Interviewer: The starting design is an antibody Fv against a DUF2190 family protein from Negativicutes.

The Fv sequences are: VH: QVQLVQSGAEVKKPGSSVKVSCKASGYTFTDYPIHWVRQAPGQGLEWIGVIIPYDDYIAYNQKFKGRATITADKSTSTAYMELSSLRSEDTAVYYCARLIYDEDYDYRAMDVWGQGTLVTVSS VL: QIQLTQSPSSLSASVGDRVTITCSASSSQYSVYWYQQKPGKAPKAWIYKTSILASGVPSRFSGSGSGTDYTLTISSLQPEDFATYYCQQRDFLIATFGGGTKVEIK

The target sequence is: MATAKYIQRGETIDYTPQNDTGYLEVVPLASCIGVATEAIEKGKTGAVSLVGVYELPAATGLAIDVGDAVYWSKSDSCINKTAASNTPAGIAVAAKAEAGTTVLVKIG

The two are predicted to dock like this:
Amino acid sequence: MATAKYIQRGETIDYTPQNDTGYLEVVPLASCIGVATEAIEKGKTGAVSLVGVYELPAATGLAIDVGDAVYWSKSDSCINKTAASNTPAGIAVAAKAEAGTTVLVKIG
Amino acid sequence: QVQLVQSGAEVKKPGSSVKVSCKASGYTFTDYPIHWVRQAPGQGLEWIGVIIPYDDYIAYNQKFKGRATITADKSTSTAYMELSSLRSEDTAVYYCARLIYDEDYDYRAMDVWGQGTLVTVSS
Amino acid sequence: QIQLTQSPSSLSASVGDRVTITCSASSSQYSVYWYQQKPGKAPKAWIYKTSILASGVPSRFSGSGSGTDYTLTISSLQPEDFATYYCQQRDFLIATFGGGTKVEIK
Repeated sequence: MATAKYIQRGETIDYTPQNDTGYLEVVPLASCIGVATEAIEKGKTGAVSLVGVYELPAATGLAIDVGDAVYWSKSDSCINKTAASNTPAGIAVAAKAEAGTTVLVKIG
Repeated sequence: QVQLVQSGAEVKKPGSSVKVSCKASGYTFTDYPIHWVRQAPGQGLEWIGVIIPYDDYIAYNQKFKGRATITADKSTSTAYMELSSLRSEDTAVYYCARLIYDEDYDYRAMDVWGQGTLVTVSS
Repeated sequence: QIQLTQSPSSLSASVGDRVTITCSASSSQYSVYWYQQKPGKAPKAWIYKTSILASGVPSRFSGSGSGTDYTLTISSLQPEDFATYYCQQRDFLIATFGGGTKVEIK
């Protein structure tokens, strides 16, 4: 019978990026985003947070309401509300006016 | 109809400054970023910077930091780009362009461009 | 800052030819945008997010690519397609243009 082995709490992970990754840079993963908690050189292993509320770049021209499911556009390097071809990021925890450039997102 | 109308052509001496205006009409000026792009004769497009009039967020191409100043006047729906310490290589057509977000197709584009302002720098 | 290198810088082609223009990025990207510019005119948005044609762009145009390499293809060149084409990358609001590819009549 297969069993599990506890490793860690899971709020952060070790991550080895394919490009240099800056402090607080959004890290798109397969089904979620993380945020780098340190600068990580390409090919080196560093810490990426999978939890927390972050102020992230968000699509100008798009209003976002509290509780909206939000996604990270790799193509445009910002949060939007479109699931297709984008990475699930979490939920908005504050409203963003249409003209605004950022949104507060609870990831994780 | 959406328009960006720029100020007229200018002839400047080296070392002086130029301020190009870009007046928006037909849409809510504060809703969309305005980019500035230039093109020297026979050359490609070069991005200068962007302003978001809603909150005066501004970003510059590092090449122009210290010489370019982008501003906006919400009351007149007008963006400005000022370039100081002009050199002959600053001779170019200067464009403003609006960046739109298309929510239905989830993309952004510089969809409306001004007519361009020729700035000639010569002694 | 990213650099975009377009190839070729210019080309001569005949009406009906298949034309391919490349845009190479100095680091891996997720998408690029393409603009068409005719002499004396402001650029026009042409292709969004690598492959989505702007309104009014003929279906003979297509875009593709990923990572560092992107292409714009014209399947059967028409007289109105003779122009300069620029690729563009954006990091949120920071924009970079490629050097352009001029398509001329042979």

How does the antibody sit?

Designer: Structures and outcomes here are computed, with effects judged from interface scores rather than experiments. H: and L: mark the heavy and light chains, unprefixed residues are the target's, and numbering runs sequentially along each chain.

The heavy loops cover Ala59, Thr60 and Leu62, along with Ala99 and Thr101, while H:Asp106 hydrogen-bonds to Asn80 and Asn86. The light chain meets the loop from Lys74 to Asp76, and L:Phe92 lies among Pro57, Ala58, Cys78 and Thr101.

Interviewer: What does H:D31N do?

Designer: H:Asp31, in CDR-H1, sits near the similarly charged Glu98. The edit is predicted to be advantageous, so this variant becomes the parent sequence, the basis for further edits and comparisons. Asparagine rests against Glu98, probably relieving repulsion while keeping a similar shape.

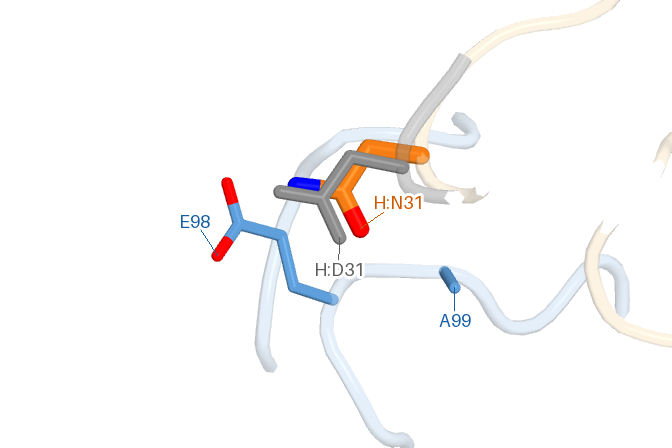
H:D31N beside Glu98 and Ala99, with the old side chain gray, the new one orange and target residues blue. These views use one predicted model apiece and draw its polar contacts as dashes; the text counts only contacts that most of the models share.

Interviewer: And H:Y101N/L:K49L?

Designer: H:Tyr101 in CDR-H3 lies against Ala59 and Leu62, and L:Lys49 in CDR-L2 touches Ser75. Computed binding goes down sharply, and the parent sequence stays. The complex cannot be modelled reliably, so the new contacts are unknown. Lost aromatic packing is plausible, but either edit could be responsible.

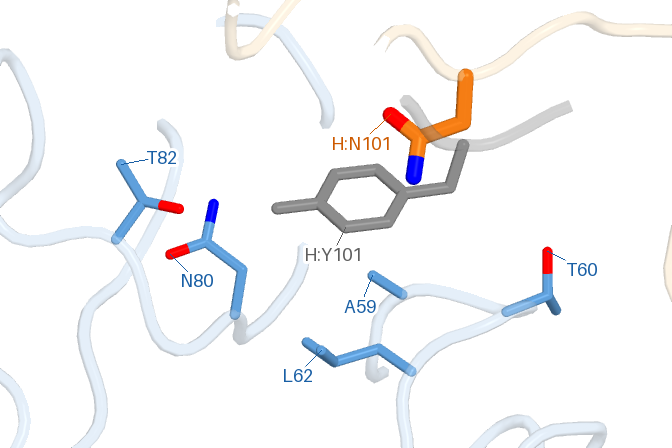
H:Y101N with Ala59, Thr60 and Leu62.

Interviewer: What about H:I52V/L:R90K?

Designer: H:Ile52 in CDR-H2 touches Thr101, and L:Arg90 in CDR-L3 forms a salt bridge with Asp76. The variant is far superior by the score, and both edits carry forward. Valine still meets Thr101, while lysine only grazes Ser75 and Asp76, and L:Lys49 leaves Ser75. However, H:Tyr54 gains Ala97 and Gly100, and H:Asp55 hydrogen-bonds to Thr101. The smaller side chains may let CDR-H2 settle closer, though their contributions cannot be separated.

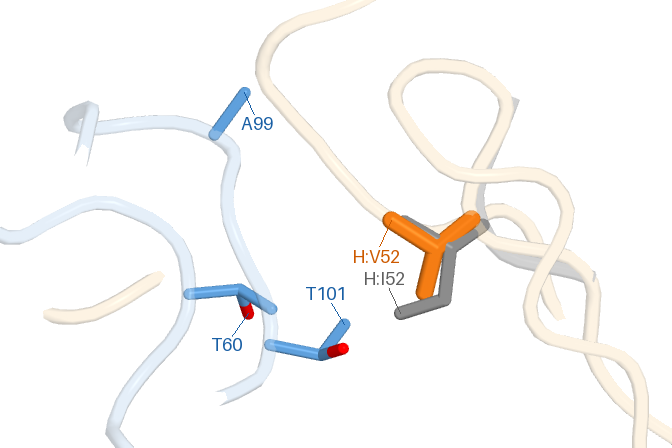
H:I52V with Thr60, Ala99 and Thr101.

Interviewer: How does L:L93H fare?

Designer: L:Leu93 in CDR-L3 just brushes Thr101. The edit is predicted to weaken binding and is dropped. Histidine hydrogen-bonds to Thr60, and H:Arg108 gains a bond to the Asp76 backbone, so the contacts do not explain the loss. Perhaps a rigid ring fits here less easily than leucine.

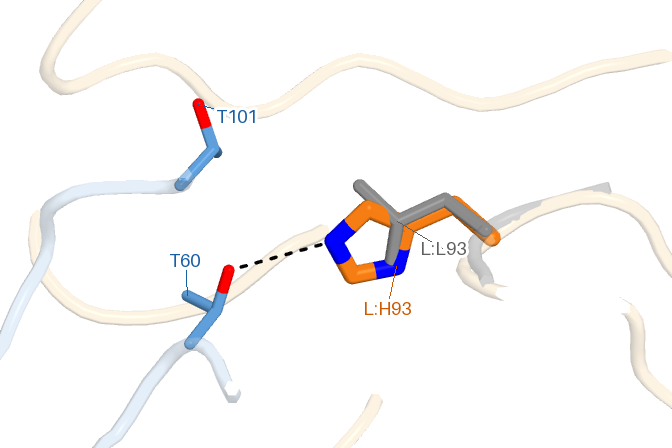
L:L93H with Thr60 and Thr101.

Interviewer: What happens with H:R108Y/L:Q29I?

Designer: H:Arg108 in CDR-H3 hydrogen-bonds to Thr60 and leans on Asp76, whereas L:Gln29 in CDR-L1 makes no lasting target contact. The pair is predicted to strengthen binding and joins the parent sequence. Tyrosine lies against Ala59 and Asp76 and bonds to the Thr60 backbone, while isoleucine stays out of steady contact. The added ring packing is a likely reason, but an indirect effect of L:Ile29 remains possible.

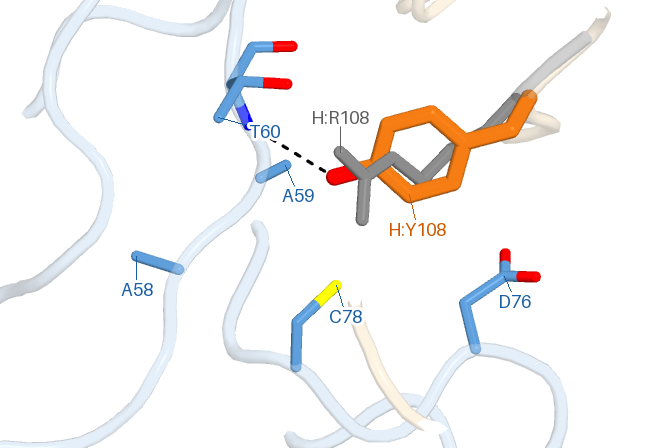
H:R108Y with Ala59, Thr60 and Asp76.

Interviewer: And H:Y108F/L:Y33F?

Designer: H:Tyr108 has that backbone bond, and L:Tyr33 in CDR-L1 hydrogen-bonds to Asp76. Removing both hydroxyls is predicted to be tolerated, with no clear gain, so the parent sequence stays. Both bonds disappear. H:Phe108 contacts Ala59, Asp76 and Cys78, and L:Phe33 hardly reaches Asp76. This suggests that the ring of H:Tyr108 matters more than its hydroxyl.

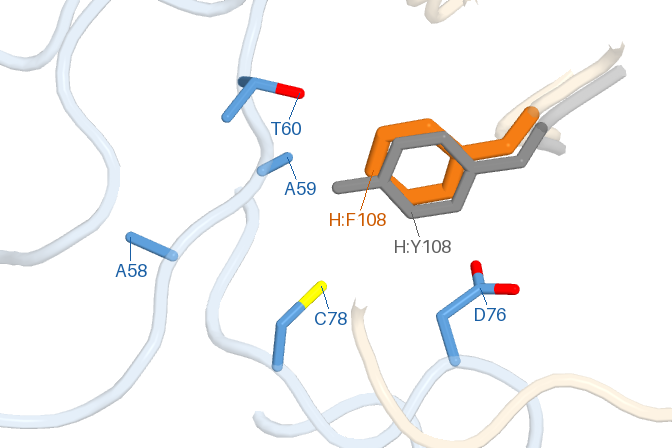
H:Y108F with Ala59, Asp76 and Cys78.

Interviewer: What of L:K49Q/L:F92M?

Designer: In the current parent sequence, L:Lys49 touches Ser75 and forms a salt bridge with Asp76. L:Phe92 sits among Pro57, Ala58, Cys78 and Thr101, its backbone bonded to that of Asp76. The variant is inferior by the score and is set aside. Glutamine keeps Ser75 and hydrogen-bonds to Asp76, while methionine loses only Cys78. CDR-H2 also loses contacts at Ala97 and Thr101. Poorer packing may outweigh gains elsewhere, including a salt bridge from L:Lys90 to Asp76, but neither edit is isolated.

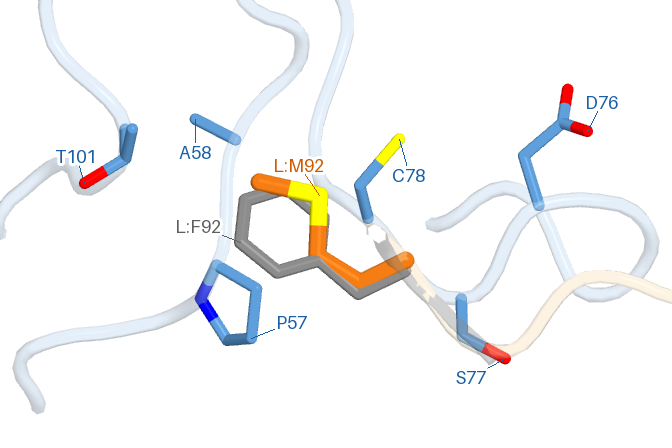
L:F92M with Pro57, Ala58, Cys78 and Thr101.

Interviewer: How about H:D106G/L:F92G?

Designer: H:Asp106 in CDR-H3 bonds to Asn80 and Asn86 and touches Thr82, though it lies near the negative Asp76. L:Phe92 occupies the patch just described. The pair is predicted to be severely damaging and is not kept. H:Gly106 makes only glancing contacts, and L:Gly92 retains just the backbone bond. Some neighbors find new contacts, but H:Asp55 and H:Tyr57 lose their packing against Thr101. Stripping both side chains probably leaves gaps and loosens the loops.

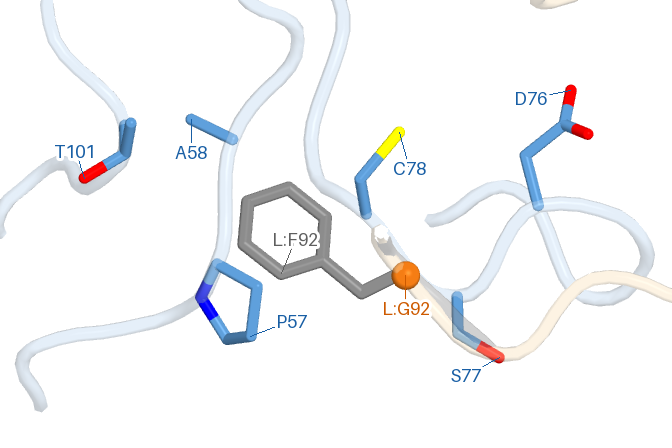
L:F92G with Pro57, Ala58, Asp76 and Cys78.

Interviewer: What does H:Y101S do alone?

Designer: It replaces the ring covering Ala59 and Leu62. Computed binding goes down, so tyrosine stays. Serine merely skims Thr60 and Gly61, and H:Asp55 loses packing against Thr101. A short polar side chain seems unable to cover this nonpolar patch, which also fits the earlier asparagine variant.

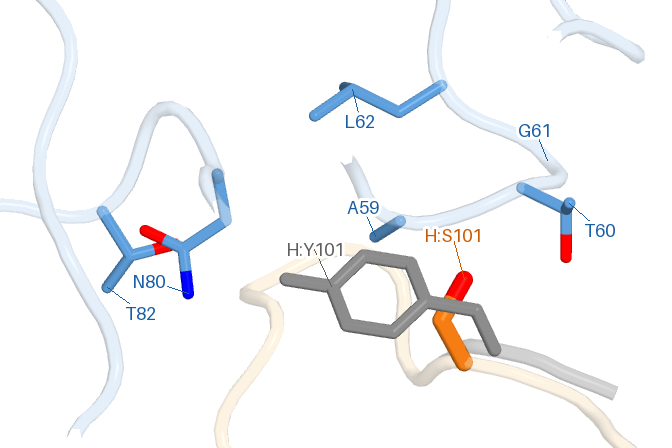
H:Y101S with Ala59, Thr60, Gly61 and Leu62.

Interviewer: And L:L93W?

Designer: L:Leu93 now lightly touches Thr60 and Thr101. The edit is predicted to weaken binding greatly, and leucine is retained. Tryptophan presses against both threonines, but H:Pro33 loses Thr60, H:Tyr54 loses Ala97, and H:Asp55 loses its bond to the Thr101 backbone. The bulky ring probably makes its contacts by displacing the heavy chain.

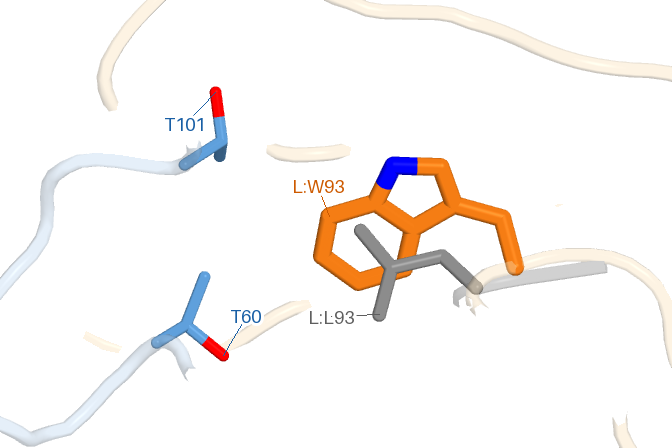
L:L93W with Thr60 and Thr101.

Interviewer: Where does H:I58T/L:Y30N land?

Designer: H:Ile58 in CDR-H2 has no consistent target contact, and L:Tyr30 in CDR-L1 rests on Lys74. Computed binding is essentially unchanged, and the parent sequence stands. Threonine likewise stays clear, and asparagine still meets Lys74, so a ring seems unnecessary there. New bonds from H:Tyr108 to Thr60 and L:Lys90 to Asp76 may offset CDR-H2 losses at Ala97 and Thr101.

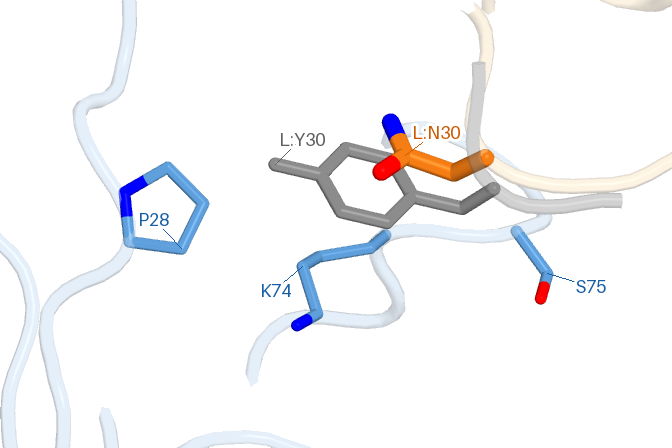
L:Y30N with Pro28, Lys74 and Ser75.

Interviewer: What about L:K49N/L:F92L?

Designer: L:Lys49 engages Ser75 and Asp76, and L:Phe92 spans Pro57, Ala58, Cys78 and Thr101. This variant is far inferior by the score and is discarded. Asparagine loses the salt bridge and scarcely reaches Ser75. Leucine keeps Pro57 and the backbone bond and adds Ser77, but gives up the rest. CDR-H2 also loses contacts with Thr101. Both replacements reach less far than glutamine and methionine, which may explain the larger penalty.

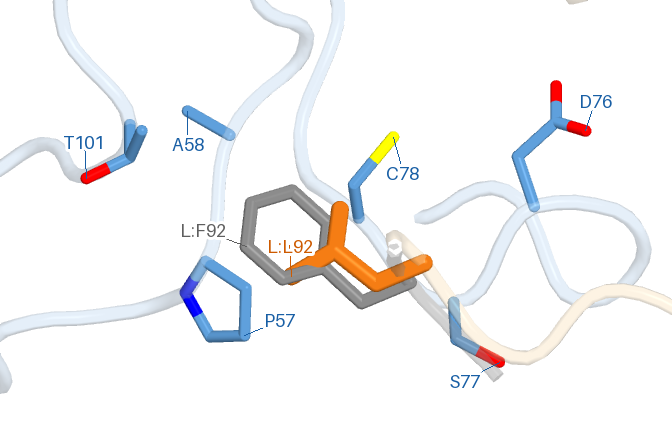
L:F92L with Pro57, Ala58, Ser77 and Cys78.

Interviewer: And H:Y108N/L:Y30L?

Designer: H:Tyr108 contacts Ala59, Thr60 and Asp76, while L:Tyr30 meets Lys74. Computed binding goes down steeply, so neither edit carries forward. Asparagine only brushes Asp76. Leucine touches Lys74 and Ser75, and L:Ser31 loses its hydrogen bond to Ser75. Since phenylalanine is tolerated in place of H:Tyr108, losing that ring is a plausible cause, though the light-chain edit may contribute.

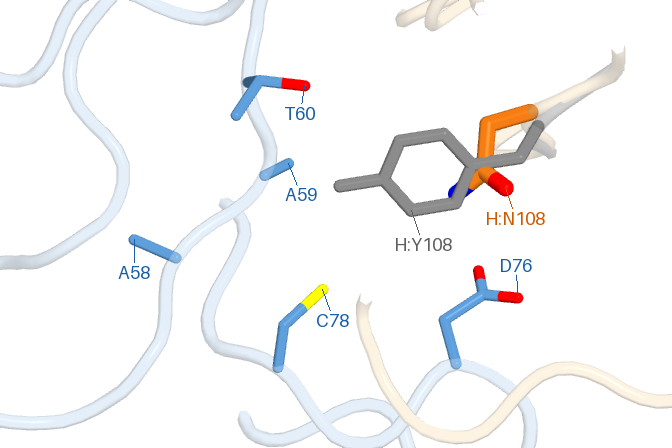
H:Y108N with Ala59, Thr60 and Asp76.

Interviewer: How does H:Y101S/L:Y30E compare?

Designer: H:Tyr101 covers Ala59 and Leu62, and L:Tyr30 lies along Lys74. The combination is predicted to be highly damaging and is rejected. Serine has no stable contact, while glutamate touches Lys74 and Ser75 without forming a salt bridge. The loss exceeds that of H:Y101S alone, suggesting that glutamate adds a cost here, perhaps because L:Ser31 again loses its bond to Ser75.

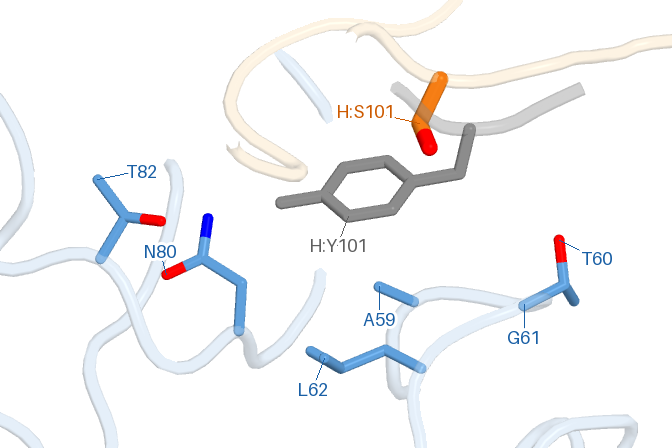
H:Y101S with Ala59, Leu62, Asn80 and Thr82.

Interviewer: What does L:S28G/L:Y33R do?

Designer: In CDR-L1, L:Ser28 makes a backbone hydrogen bond with Asn19, and L:Tyr33 bonds to Asp76. The pair is predicted to be tolerated, about level with the parent sequence, which stays. Glycine only grazes Asn19, while arginine forms a salt bridge with Asp76. The changes may cancel, or both may matter little.

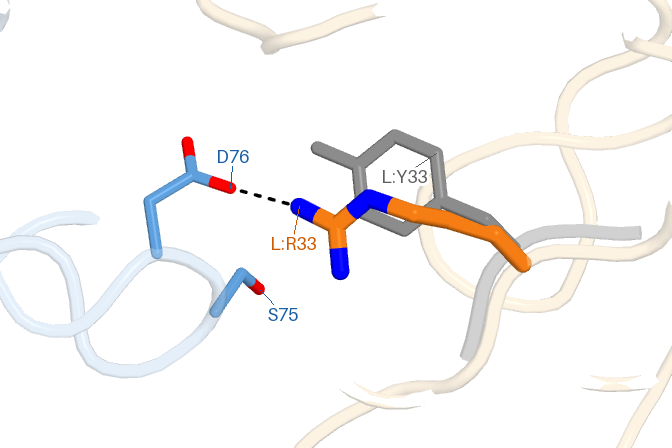
L:Y33R with Ser75 and Asp76.

Interviewer: Which design ranks highest overall?

Designer: The one carrying H:D31N/H:I52V/H:R108Y/L:Q29I/L:R90K. It is far superior to the start by the score, and its interface is confidently predicted.

Its sequences are: VH: QVQLVQSGAEVKKPGSSVKVSCKASGYTFTNYPIHWVRQAPGQGLEWIGVIVPYDDYIAYNQKFKGRATITADKSTSTAYMELSSLRSEDTAVYYCARLIYDEDYDYYAMDVWGQGTLVTVSS VL: QIQLTQSPSSLSASVGDRVTITCSASSSIYSVYWYQQKPGKAPKAWIYKTSILASGVPSRFSGSGSGTDYTLTISSLQPEDFATYYCQQKDFLIATFGGGTKVEIK

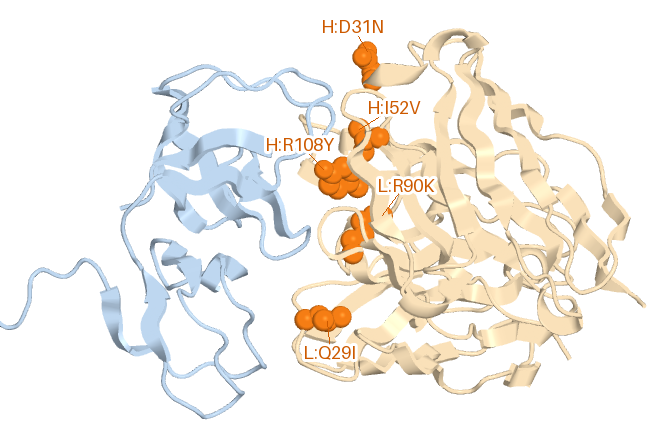
The whole final complex, with the target pale blue, the binder pale orange and side chains that differ from the start as orange spheres.

Interviewer: So what does this target want from a binder?

Designer: The predictions favor aromatic rings on its small nonpolar patches: H:Tyr101 over Ala59 and Leu62, H:Tyr108 or phenylalanine against Ala59 and Asp76, and L:Phe92 by Pro57 and Cys78. Only the first is supported by a single edit. They also favor neutral H:Asn31 beside Glu98, and H:Val52 together with L:Lys90, with CDR-H2 close against Ala97 through Thr101.

Polar contacts surround these rings, from H:Asp106 to Asn80 and Asn86, L:Ser31 to Ser75, and L:Lys49 to Asp76, though their separate worth is uncertain. L:Tyr33 appears replaceable, and L:Tyr30 can give way to asparagine.

The predictions argue against shrinking the central rings, placing an acid beside Glu98, or swapping L:Leu93 for histidine or tryptophan. An added contact is not enough to raise predicted binding, especially if it disturbs the neighboring loops.